# An antibody Fv against a bacterial HEAT repeat domain-containing protein

The target, a bacterial HEAT repeat domain-containing protein: MKKEVSDRELKKIVADFLEMGHVDNIFEMFKRDKSYYCWTGELLDDERFGVRLGITVLFEELKLHCEDDIHLAVDSLCNALKESPPHVRGDAVNILGIIGSEDALVCVRNALEDDSPQVREVAKDVLEECE

The starting Fv, numbered sequentially along each chain: VH: QVQLQESGPGLVAPSQSLSITCTVSGFPKTANYDNWVRQPPGKGLEWLGMILTAVRKYYNSALKSRLSISKDNSKSQVFLKMNSLHTDDTARYYCARQNNPSMDYWGQGTTVTVSS VL: DIVLTQSPASLSASVGETVTITCRASGNIDNGLAWYQQKQGKSPQLLVYYSDKLADGVPSRFSGSGSGTQYSLKINSLQPDDFGSYYCQHRQQSMTFGGGTKLEIK

All structures and binding effects here are predictions rather than measurements, and they may be mistaken.

## CDR-H2 and the edges of the site

The first mutant, H:Thr53→His + H:Ala54→Asn, left the modelled interface about as good as before. (H: and L: mark the heavy and light chains; target residues have no prefix.) H:Thr53 had hydrogen-bonded to Asn94, whereas the histidine only grazed the target. The Fv shifted, H:Asn54 hydrogen-bonded to Glu60 through its backbone, and H:Val55 left Glu129. Gains and losses apparently cancelled, and the starting design was kept.

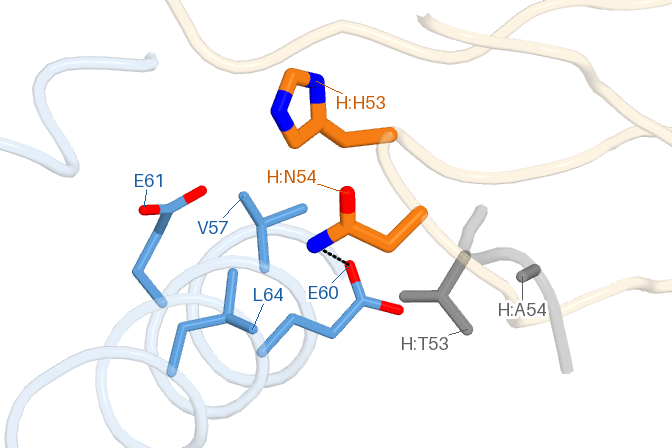
H:Thr53→His + H:Ala54→Asn near Val57, Glu60 and Glu61, with the old binder laid onto the new pose, old side chains in gray, new ones in orange and target residues in blue. Throughout, dashed lines are the polar contacts of just the one model drawn; the text goes by what most predictions agree on, which may be fewer bonds.

With L:Asp30→Glu + L:Gln92→Leu, the modelled interface deteriorated. L:Gln92 had rested against Glu47 and hydrogen-bonded to the Arg48 backbone, a bond that a leucine side chain cannot make. The mutant could not be placed reliably, however, and either mutation could have been responsible.

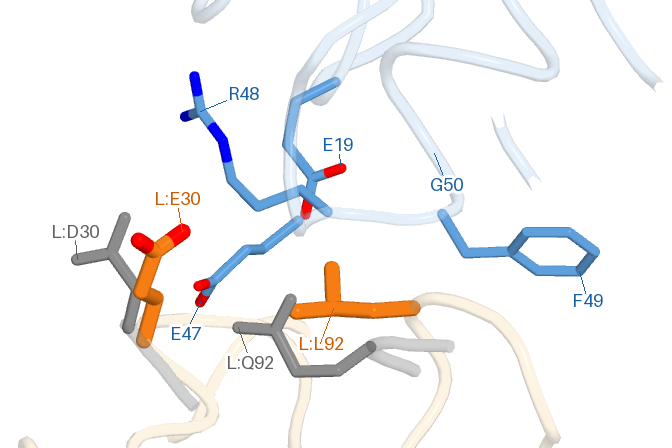
L:Asp30→Glu + L:Gln92→Leu laid onto the earlier pose, near Glu19, Glu47, Arg48 and Phe49.

H:Thr30→Ile + L:Tyr50→Arg made little difference to the modelled interface and was dropped. Neither residue at H:30 touched the target consistently. L:Tyr50 had lain against Glu19 and Met20; arginine kept the Met20 contact and formed a salt bridge with Glu19, but its closeness to the positive Arg48 may have offset that gain.

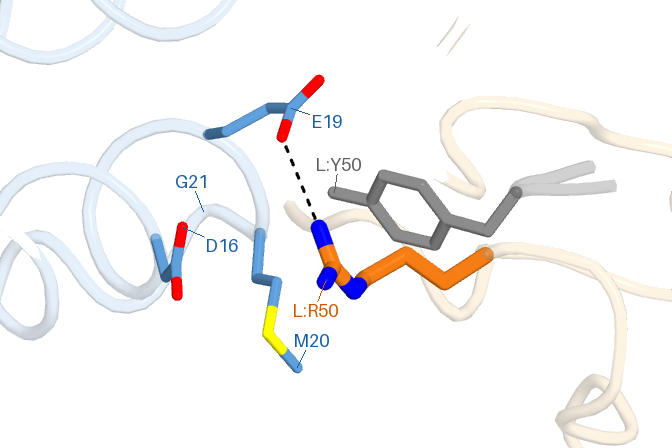
L:Tyr50→Arg beside Asp16, Glu19 and Met20.

## Around Asp91

H:Arg56→Tyr made the modelled interface deteriorate. The arginine had formed a salt bridge with Asp91, hydrogen-bonded to the His87 backbone and lain along Gly90 and Asn94. No dependable pose emerged for tyrosine, but losing the charge pair was a plausible cause.

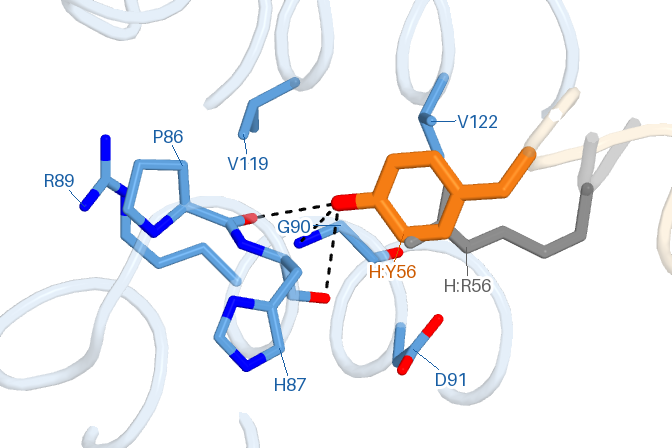
H:Arg56→Tyr near His87, Gly90 and Asp91.

With H:Arg56→Trp, the modelled interface deteriorated severely. The binding geometry was again uncertain. A rigid, neutral indole could not reproduce the salt bridge and may have been too broad for the space.

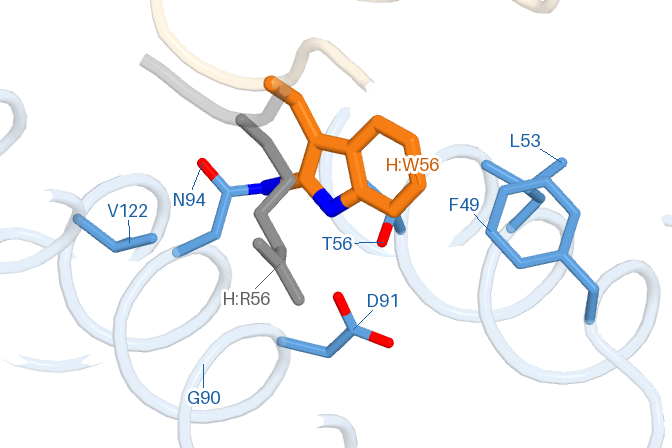
H:Arg56→Trp among Thr56, Gly90, Asp91 and Asn94.

The modelled interface also deteriorated with H:Tyr58→His. Tyrosine had packed against Phe49 while hydrogen-bonding to Asp91. The shorter histidine probably could not reach both, though there was no trustworthy pose to confirm this.

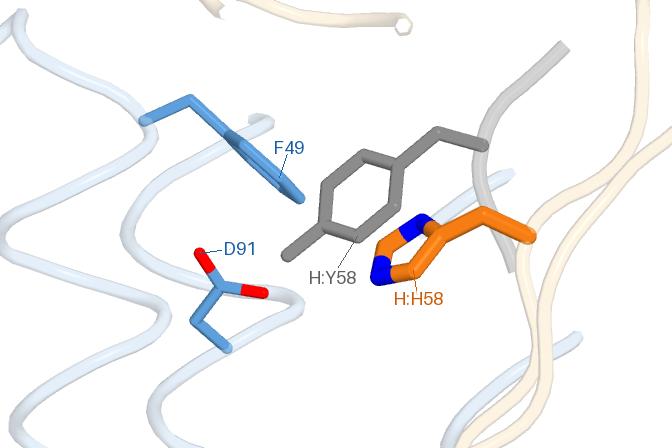
H:Tyr58→His with Phe49 and Asp91.

H:Tyr33→Ile + H:Tyr58→His left the modelled interface roughly level with the start. Histidine kept the Phe49 contact without the Asp91 bond, and isoleucine covered Leu53 and Val57 as tyrosine had. New contacts elsewhere, including a salt bridge from H:Lys29 to Asp24, may have compensated. The starting Fv remained the best design so far.

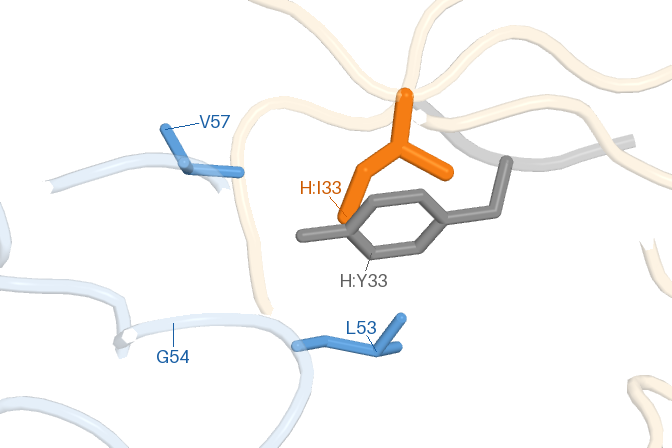
H:Tyr33→Ile beside Leu53, Gly54 and Val57.

## The Phe49 helix and its surroundings

With H:Pro101→Leu + L:Gln93→Glu, the modelled interface improved. Proline had only brushed Glu19, whereas leucine settled against Met20 and Gly21. L:Gln93 had touched His87; glutamate instead lay against Phe49 and formed a salt bridge with Arg52. Nearby, H:Asn100 reached Leu53 and L:Arg91 bonded to the Glu19 backbone. Both added packing and charge pairing could have helped, and their shares could not be separated. This became the best design so far, and both mutations were carried forward.

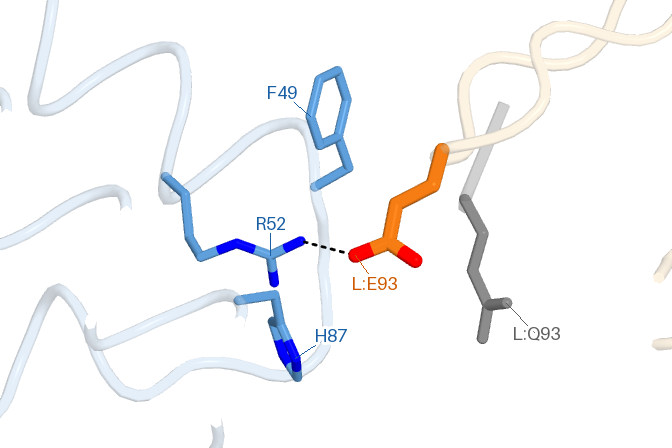
L:Gln93→Glu near Phe49, Arg52 and His87, with the old binder laid onto the new pose.

Adding H:Val55→His + H:Gln98→Ile caused the modelled interface to deteriorate. Histidine retained valine's contacts with Asp125 and Val126 and even gained a hydrogen bond to Asn94, while H:98 lost only a marginal touch on Leu53. The cost may have lain elsewhere, since packing was lost at H:Thr53, H:Asn100 and H:Leu101.

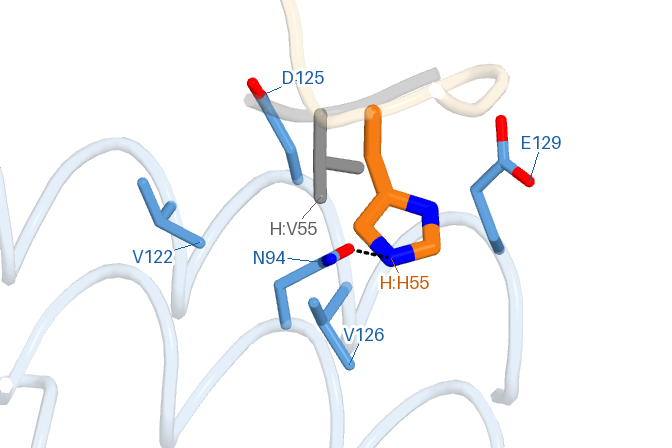
H:Val55→His among Asn94, Asp125, Val126 and Glu129.

The modelled interface likewise deteriorated with H:Tyr33→Asn + L:Tyr50→Thr. Asparagine scarcely reached Leu53 and Val57, and threonine kept Met20 but gave up tyrosine's packing and hydrogen bond with Glu19. Replacing large rings with small polar groups probably left one or both patches poorly covered.

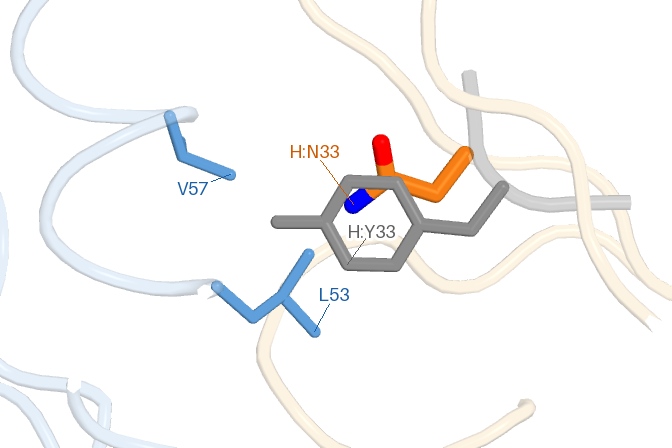
H:Tyr33→Asn beside Leu53 and Val57.

After H:Thr30→Pro + H:Arg56→Tyr, the modelled interface held about steady. Threonine had only skimmed Glu61, whereas proline packed against Leu64. Tyrosine replaced the Asp91 salt bridge with a hydrogen bond, and H:Lys29 paired with Asp24. These gains may have covered the loss of arginine, but the pair was not adopted.

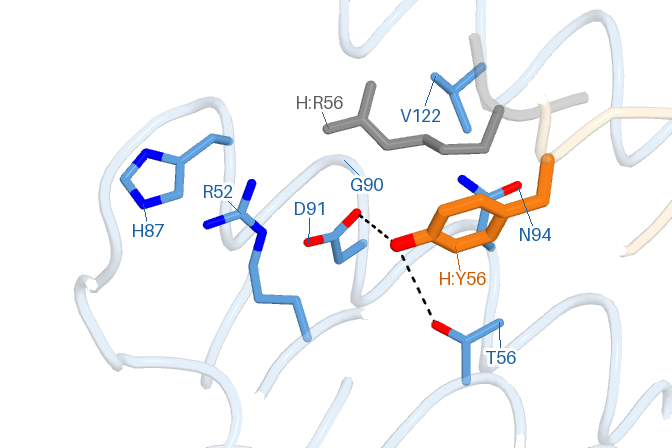
H:Arg56→Tyr near Thr56, Asp91 and Asn94.

H:Tyr33→His + L:Glu93→Ile made the modelled interface deteriorate sharply. Histidine held Leu53 but lost Val57, while isoleucine removed the Arg52 salt bridge and hardly met Phe49. The Fv also shifted, losing hydrogen bonds from CDR-H2 to Asn94 and His87. This was consistent with a need for both hydrophobic cover and the charge pair, without showing which mattered more.

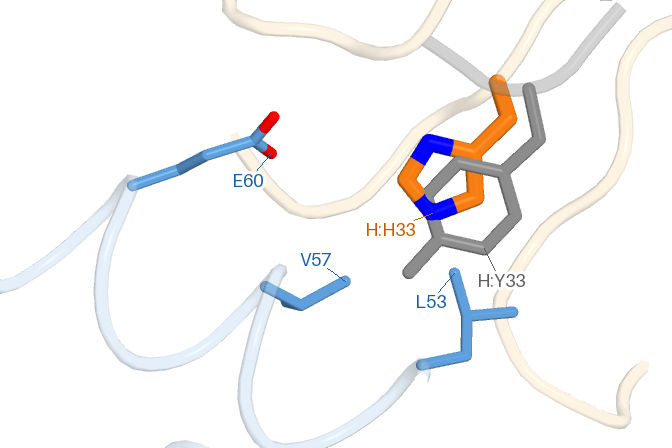
H:Tyr33→His beside Leu53, Val57 and Glu60.

## Between Asn94 and Glu129

With H:Ala54→Tyr, the modelled interface improved greatly. Alanine had touched only Glu129; tyrosine also reached Asn94, Gly97, Ile98 and Val126. Its ring probably filled space between two helices, where Gly97 leaves room and Ile98 and Val126 offer nonpolar surface. H:Thr53 switched its hydrogen bond from Asn94 to Glu60, and the H:Val55 backbone took up Asn94, although H:Leu101 lost its packing against Met20. The mutation joined the best design so far.

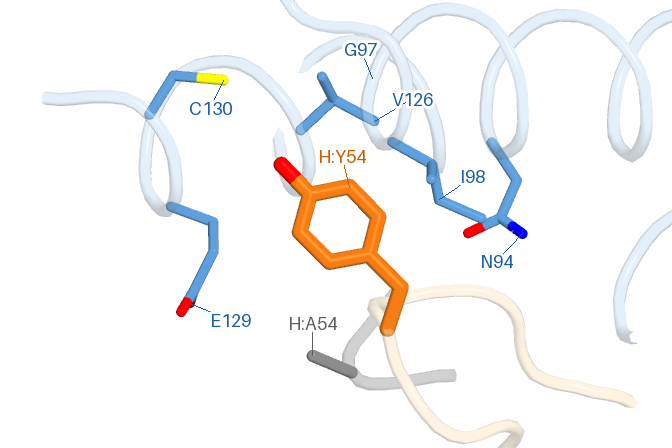
H:Ala54→Tyr among Asn94, Gly97, Ile98, Val126 and Glu129.

On this background, H:Arg56→Tyr made the modelled interface deteriorate badly. Tyrosine preserved packing against Gly90, Asn94 and Val122, but lost the Asp91 salt bridge and the hydrogen bonds to His87 and Gln118. Arginine's charge and hydrogen-bond donors therefore seemed to supply something that bulk alone could not.

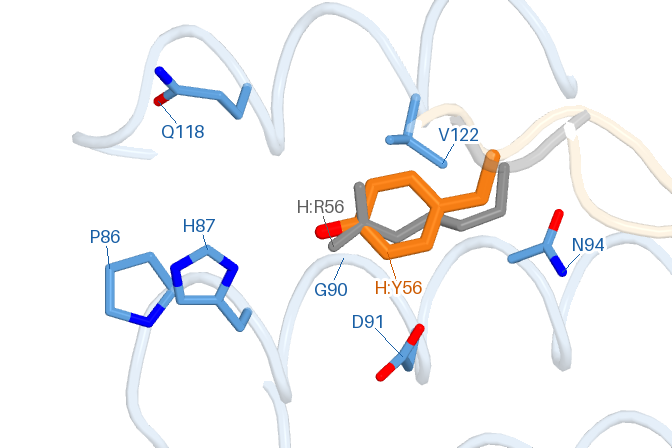
H:Arg56→Tyr near His87, Asp91, Asn94 and Gln118.

## The light-chain rim

The modelled interface improved with L:Gln92→Asp, which was kept. By then glutamine only grazed Glu47 and Phe49, and aspartate merely brushed Phe49. L:Arg91 gained packing against Phe49 and L:Asp30 against Glu19, but the latter brought like charges together, and L:Glu93 lost contact with His87. These contacts did not clearly explain the gain.

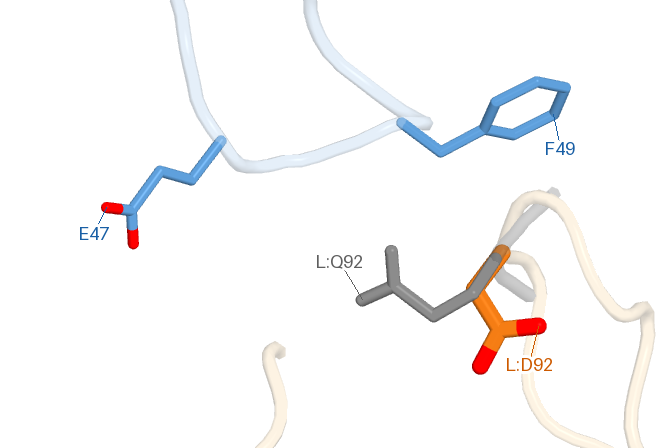
L:Gln92→Asp beside Glu47 and Phe49.

## What the target wants from a binder

The best design overall carried H:Ala54→Tyr + H:Pro101→Leu + L:Gln92→Asp + L:Gln93→Glu. Its interface was modelled with confidence and was greatly improved over the start.

Its sequence: VH: QVQLQESGPGLVAPSQSLSITCTVSGFPKTANYDNWVRQPPGKGLEWLGMILTYVRKYYNSALKSRLSISKDNSKSQVFLKMNSLHTDDTARYYCARQNNLSMDYWGQGTTVTVSS VL: DIVLTQSPASLSASVGETVTITCRASGNIDNGLAWYQQKQGKSPQLLVYYSDKLADGVPSRFSGSGSGTQYSLKINSLQPDDFGSYYCQHRDESMTFGGGTKLEIK

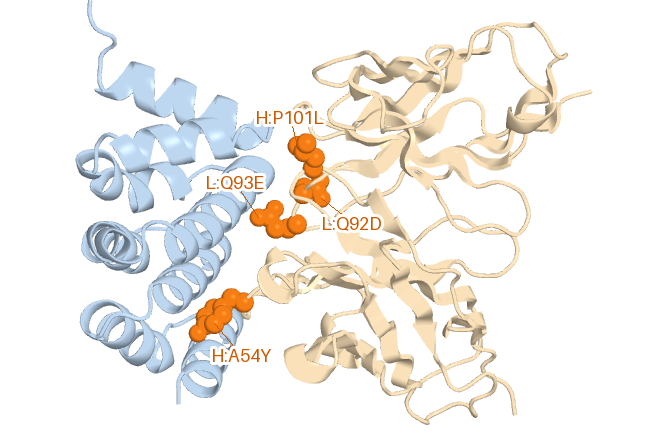
The whole final complex, with the target pale blue, the binder pale orange and the side chains that differ from the start as orange spheres.

In CDR-H2, the predictions favored tyrosine at H:54 to cover Gly97, Ile98 and Val126, arginine at H:56 to pair with Asp91, and tyrosine at H:58 to span Phe49 and Asp91. Leu53 and Val57 appeared to need a substantial nonpolar surface at H:33, supplied by tyrosine or, in one double mutant, isoleucine.

On the light chain, they favored keeping tyrosine at L:50 against Glu19 and Met20, and placing aspartate at L:92, for unclear reasons. Glutamate at L:93 suited Arg52, though its predicted benefit was seen only together with leucine at H:101.

The predictions argued against aromatic replacements at H:56 or histidine at H:58 on their own. More tentatively, because the evidence came from paired mutations, they disfavored smaller polar residues at H:33 and L:50 and aliphatic ones at L:92 and L:93.